Client: The target is a cupin type-2 domain-containing protein: MDKGFSKDLSELMQFPTEGIFSTVLAKDEGYNYTLMCLAAGTNIDEHTSTKTGVVQVLKGKGIFRLFDKDIEMKEGTFIFMPANAPHSLHADEDLAILLCLTK

The starting minibinder is: QELFRILVVPPDLSIEERLEAIREVLDDPEVIERARRILEAAKRKGVPIYLILILRYSEDDPENLKVWDWLNVPADTSKEEAEEQAEDLVR

Structure prediction before any mutation:
Amino acid sequence: MDKGFSKDLSELMQFPTEGIFSTVLAKDEGYNYTLMCLAAGTNIDEHTSTKTGVVQVLKGKGIFRLFDKDIEMKEGTFIFMPANAPHSLHADEDLAILLCLTK
Amino acid sequence: QELFRILVVPPDLSIEERLEAIREVLDDPEVIERARRILEAAKRKGVPIYLILILRYSEDDPENLKVWDWLNVPADTSKEEAEEQAEDLVR
């Protein structure tokens, strides 16, 4: 029986010298919750996902492009992206997000 | 049209062995220098990682690989899970 768990995400944050430090928090067939820590200057170039997504900014600043709209990322920014929505991301500084993908 | 290839560089090798594994796939001095910086930083911090290069290429030119992104995955997981994390990022 799965009993669940808790984690302090601020204590899990680790920023790499370059790129993305990715830690799976919880994953199953219908969902994938990941902590992603992007080094300043990192890009995730435009792409789509077949899954619906939530991006919750935990720390840092950046720009999230969703379709043709630029969204300021800062602590507390919550972004909902429907399945197949084109999106991209640029980290202006070390940027930590909680990414929640669901079917 | 654009395709991805996942290169997983496991933590149980020395830094020089990991760099050689990358060189066998993509012999680009700038890529090797960046990989060295990442691996040396992880060693200094005492955080063993899978270093993953997400490589992009076009169907028309499959030998022209370019690094799309760099993924650091903590070594407290399996190689298969680390590879799946990279696949999830491009899917």

Consultant: All structures and binding outcomes here are computed predictions, and none has been measured.

Client: In the first trial, would the binder with Asn72Asp and Asp88Glu bind less well?

Consultant: Yes, far less well, the predictions say, with no reliable bound arrangement. Asn72, on the binder's third strand, pairs backbones with target Ile20 and Ser22. Binder Asp88, on the third helix, forms a salt bridge with target Lys27. A charge may disturb the strand pairing, but either substitution could be responsible.

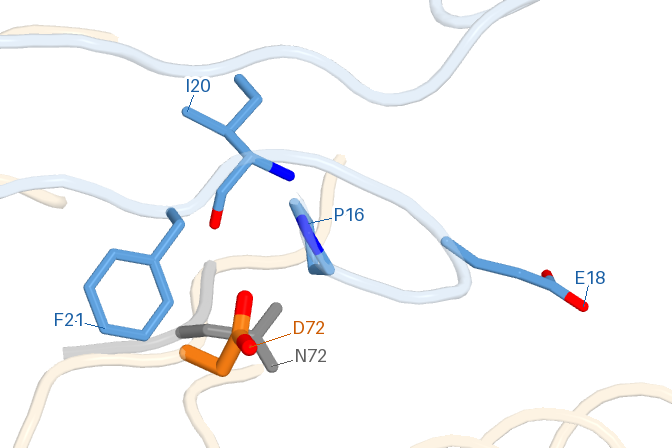
Asn72Asp overlaid on the earlier pose, with the old side chain gray, the new orange, and target Pro16, Glu18, Ile20 and Phe21 blue. These views use one predicted model apiece and draw its polar contacts as dashes; the discussion ignores those that don't recur across predictions.

Client: Do Glu81Tyr and Leu89Ile hurt binding?

Consultant: Yes, they hurt predicted binding. Both third-helix positions start out only grazing the target. Binder Tyr81 holds no lasting contact, while Ile89 gains a backbone hydrogen bond to target His47. These contacts don't clearly explain the decline.

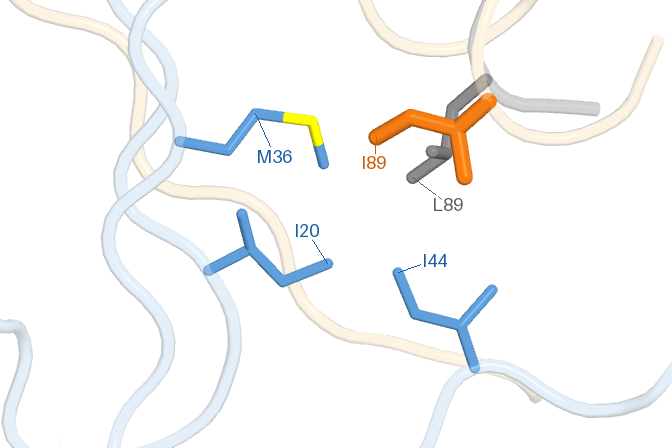
Leu89Ile beside target Ile20, Met36 and Ile44.

Client: Following Asp69Tyr, Leu71Asn and Pro74Tyr, how does the binder compare with the incumbent, still the starting design?

Consultant: It is predicted to bind far worse and cannot be confidently placed. All three sit on the third strand, where Leu71 rests against target Ile20 and Ser22, and Pro74 against target Phe21. Lost hydrophobic contact or crowding by the tyrosines may be responsible.

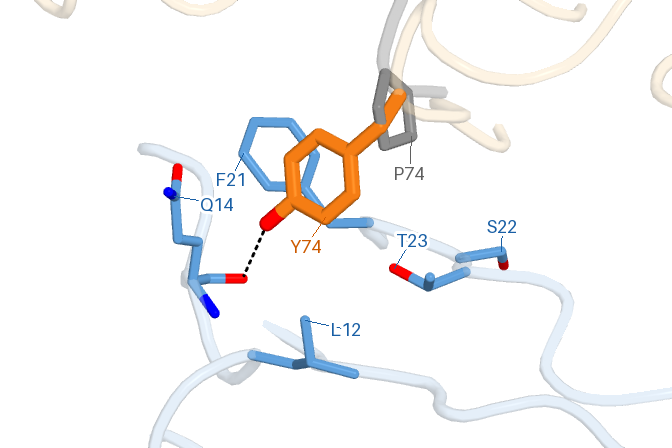
Pro74Tyr near target Gln14, Phe21 and Thr23.

Client: In what direction, if any, would Arg34Trp, Asn72Phe and Pro74Ser move binding?

Consultant: Sharply downward in the model, leaving no credible complex. In the incumbent, second-helix Arg34 lies against target Glu18, while binder Asn72 and Pro74 touch target Phe21. Phenylalanine cannot reproduce asparagine's side-chain hydrogen bond to the backbone of target Ile20, which may contribute.

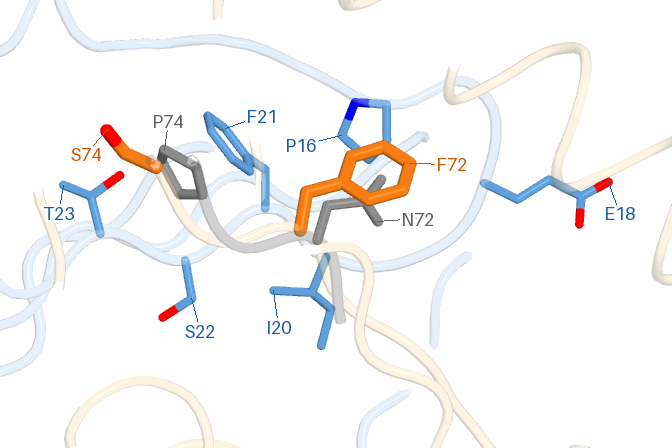
Asn72Phe and Pro74Ser with target Ile20, Phe21 and Ser22.

Client: Would the Trp68Ile, Val73Ser and Leu89Arg variant bind less well than the incumbent?

Consultant: Yes, modelled binding is far weaker, with no dependable placement. Binder Trp68 normally covers target Ile44 and Asp45, whereas Val73, on the same strand, only brushes the target. Removing that ring could be costly, as could putting arginine near the target's hydrophobic Ile20, Met36 and Ile44.

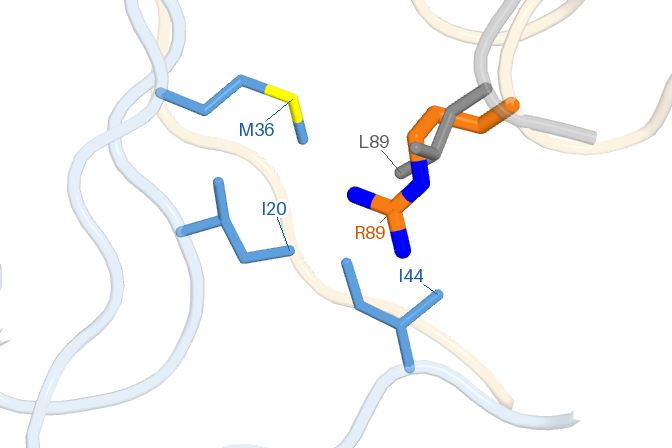
Leu89Arg with target Ile20, Met36 and Ile44.

Client: Do Arg34Glu and Asn72Asp hurt?

Consultant: Yes, severely by prediction, and no convincing complex emerges. Both add negative charge near target Glu18, so repulsion is plausible, though neither substitution is isolated.

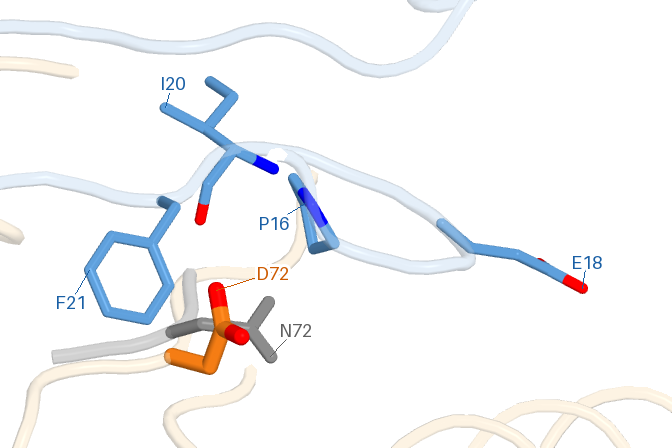
Asn72Asp overlaid on the earlier pose, near target Glu18, Ile20 and Phe21.

Client: After Gln85Trp and Arg91Leu, how does the binder compare?

Consultant: It is expected to bind worse. Third-helix Trp85 lies against target Val24, Lys27 and Asn32 but loses glutamine's hydrogen bond to target Ser22. That loss may outweigh the gains, which include backbone pairing between the binder's terminal Leu91 and target Thr50.

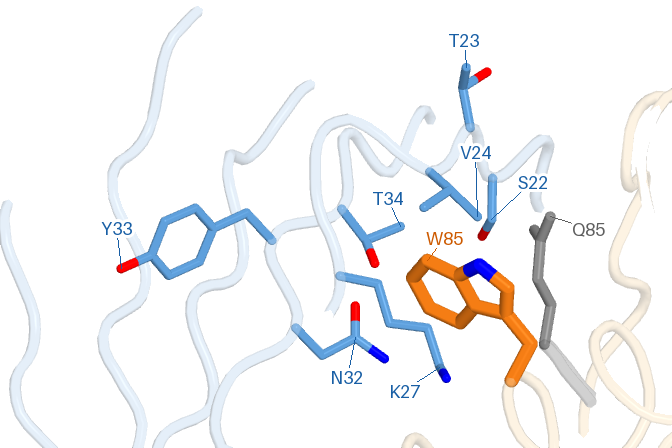
Gln85Trp among target Ser22, Val24, Lys27 and Asn32.

Client: Which way, if any, would Leu71Ser, Glu81Asp and Leu89Pro move binding?

Consultant: Steeply downward, as computed, with the binder's position uncertain. Serine probably gives up binder Leu71's packing against target Ile20, and proline may distort the third helix. The effect of Glu81Asp cannot be separated out.

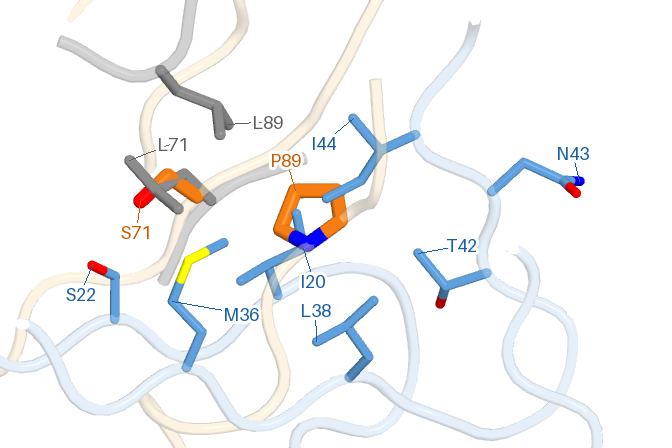
Leu71Ser and Leu89Pro overlaid on the earlier pose, with target Ile20, Ser22, Met36 and Ile44.

Client: Would the Ala21Ile, Glu81Asp and Asp88Asn variant bind less well?

Consultant: No, it is predicted to bind far better and becomes the incumbent. The shorter binder Asp81 forms a salt bridge with target Lys27, which glutamate hardly touches. Binder Asn88 trades contacts with target Lys27 and Asn32 for a hydrogen bond to target Lys51 and packing against Leu101.

Binder Glu84, Gln85 and Leu89 also gain contacts, suggesting a better-seated third helix. Ile21, on the first helix, makes no stable target contact. No single substitution can take the credit.

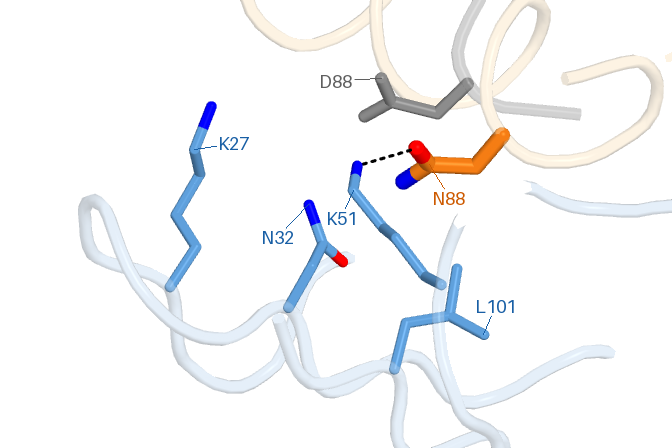
Asp88Asn with target Lys27, Asn32, Lys51 and Leu101.

Client: Do Val47Ser, Pro74Lys and Asn88Asp hurt this new incumbent?

Consultant: Yes, predicted binding falls. Binder loop residue 47 exchanges packing against target Gln14 and Phe21 for a hydrogen bond to Gln14, and binder residue 88 lets go of target Lys51 and Leu101. Either loss might matter, although binder Lys74 still touches Phe21.

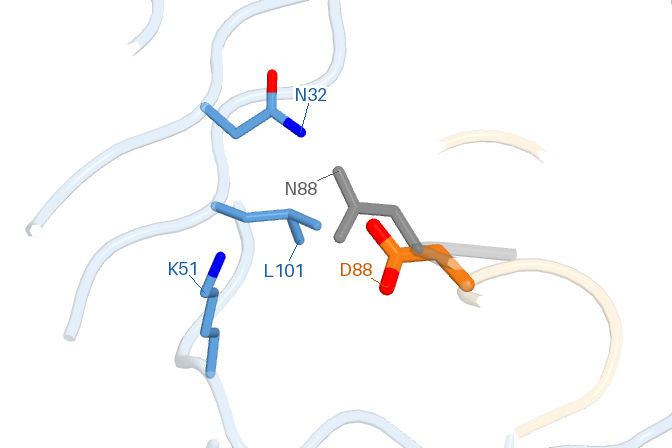
Asn88Asp near target Asn32, Lys51 and Leu101.

Client: Following Ile38Pro, Trp70Leu and Glu84Asp, how does binding compare?

Consultant: It is worse in the model. Binder Leu70 keeps the backbone pairing with target Ile20, and binder Asp84 keeps the bridge to target Lys27 but loses target Asn32. Binder Lys45 and Val47 lose their contacts, perhaps because proline disturbs the second helix.

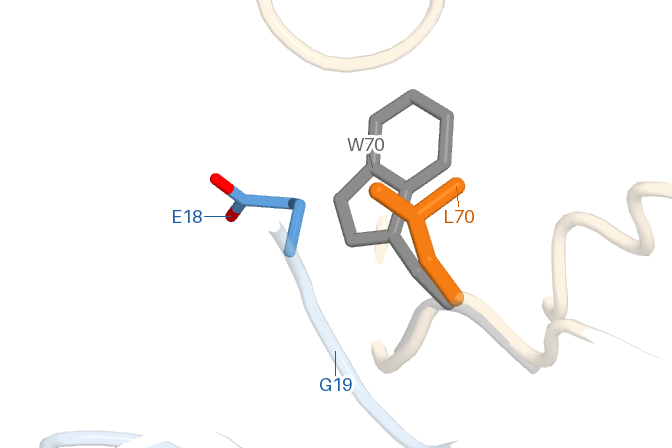
Trp70Leu beside target Glu18 and Gly19.

Client: In what direction, if any, would Glu84Asp and Gln85Arg move binding?

Consultant: Far downward, by prediction, with no trustworthy docking. The incumbent's Gln85 hydrogen-bonds to target Ser22, Asn32 and Thr34. Arginine, longer and positive, may fit poorly there beside target Lys27, though shortening binder Glu84 could contribute.

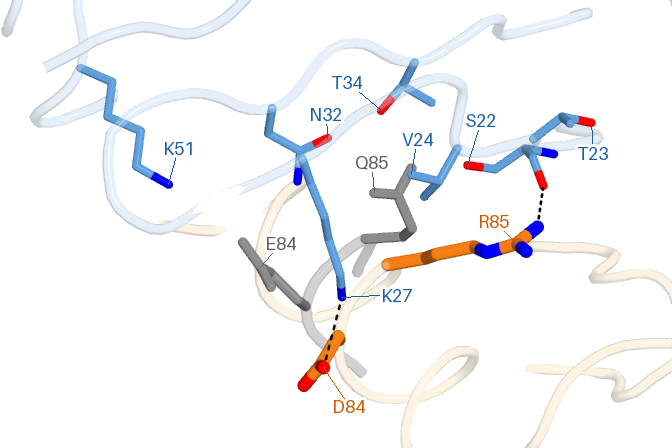
Gln85Arg and Glu84Asp among target Ser22, Lys27, Asn32 and Thr34.

Client: Would the Arg34Lys and Gln85Met variant bind less well?

Consultant: Yes, its computed binding is weaker. Binder Lys34 preserves the salt bridge to target Glu18. Methionine lies against target Ser22, Thr23 and Val24 but lacks glutamine's hydrogen bonds, which seems the likelier cost.

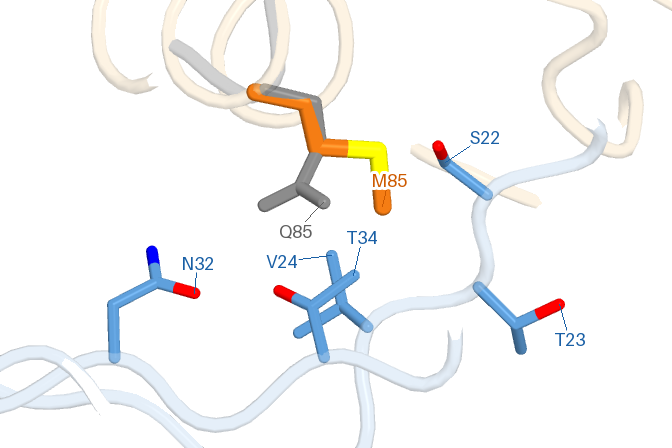
Gln85Met with target Ser22, Val24, Asn32 and Thr34.

Client: Do Ile38Lys and Lys45Leu hurt binding?

Consultant: Yes, the predicted loss is large, with no well-defined complex. On the incumbent's second helix, Ile38 leans on target Glu18 and Lys45 hydrogen-bonds to the backbone of target Phe15. Leucine's side chain cannot make that bond, and a lysine near Glu18 apparently doesn't compensate.

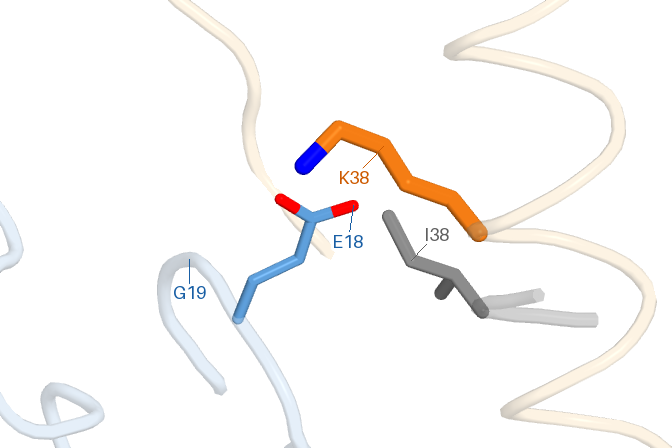
Ile38Lys beside target Glu18 and Gly19.

Client: With Asp69Leu and Trp70Arg, how does the binder compare with the incumbent?

Consultant: It is expected to bind better, so both substitutions carry forward. Binder Leu69 nestles against target Ile20 and Ile44, which aspartate only skims, and binder Arg70 retains the backbone pairing with Ile20. Matching a hydrophobic patch plausibly helps, but the two changes come together and other contacts shift too.

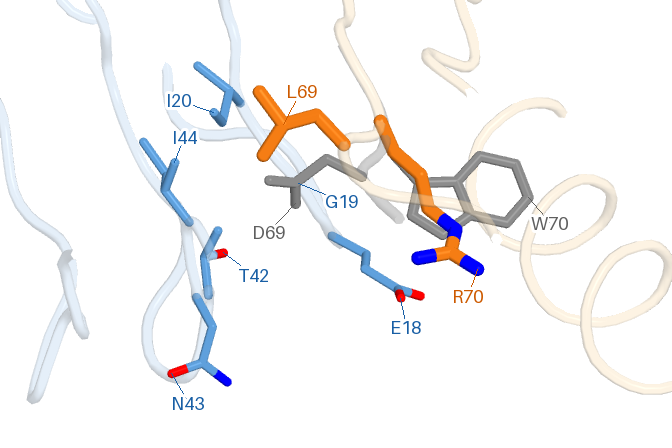
Asp69Leu and Trp70Arg with target Glu18, Ile20 and Ile44.

Client: Which way, if any, would Glu84Asp and Arg91Tyr move binding?

Consultant: Neither way: predicted binding stays about level, and the incumbent stands. Binder Asp84 keeps the bridge to target Lys27. Binder residue 91 holds target Thr50 through its backbone, which may explain the tolerance for tyrosine.

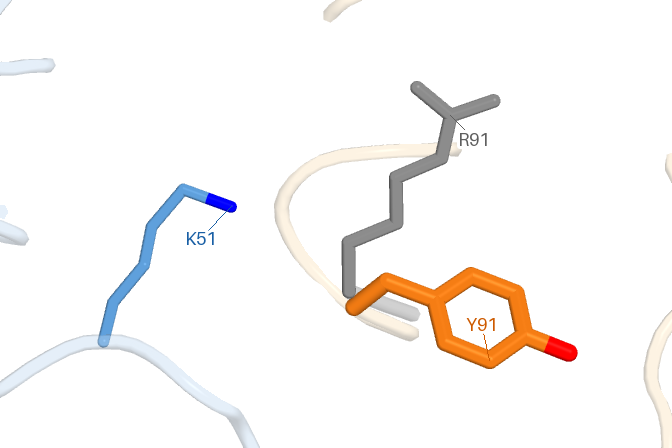
Arg91Tyr near target Lys51.

Client: Which design is best overall?

Consultant: The one carrying Ala21Ile, Asp69Leu, Trp70Arg, Glu81Asp and Asp88Asn, predicted to bind far better than the start through a confidently modelled interface.

Its sequence is: QELFRILVVPPDLSIEERLEIIREVLDDPEVIERARRILEAAKRKGVPIYLILILRYSEDDPENLKVWLRLNVPADTSKEDAEEQAENLVR

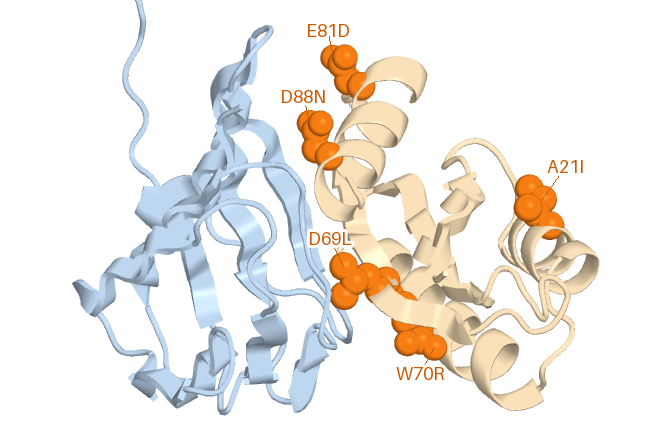
The final complex, with the target pale blue, the binder pale orange and side chains differing from the start as orange spheres.

Client: What does this target want from a binder?

Consultant: The predictions favor a strand whose residues 70 and 72 pair backbones with target Ile20 and Ser22, with asparagine at 72. Around it they favor hydrophobic side chains: binder Trp68, Leu69, Leu71 and Leu89 over the target's Ile20, Met36 and Ile44 patch, and binder Val47 and Pro74 against target Phe21.

Among polar contacts, they favor acidic binder residues 81 and 84 by target Lys27, a positive residue 34 by target Glu18, binder Gln85 bonding to target Ser22, and binder Lys45 reaching target Phe15's backbone. Neutral Asn88 accompanies the better designs, though its contacts don't persist in the final one.

They disfavor variants that replace binder Asn72 or Gln85, put polar residues at 71 or charge at 89, or introduce proline into the contacting helices. Every trial combines substitutions, so these preferences remain inferences.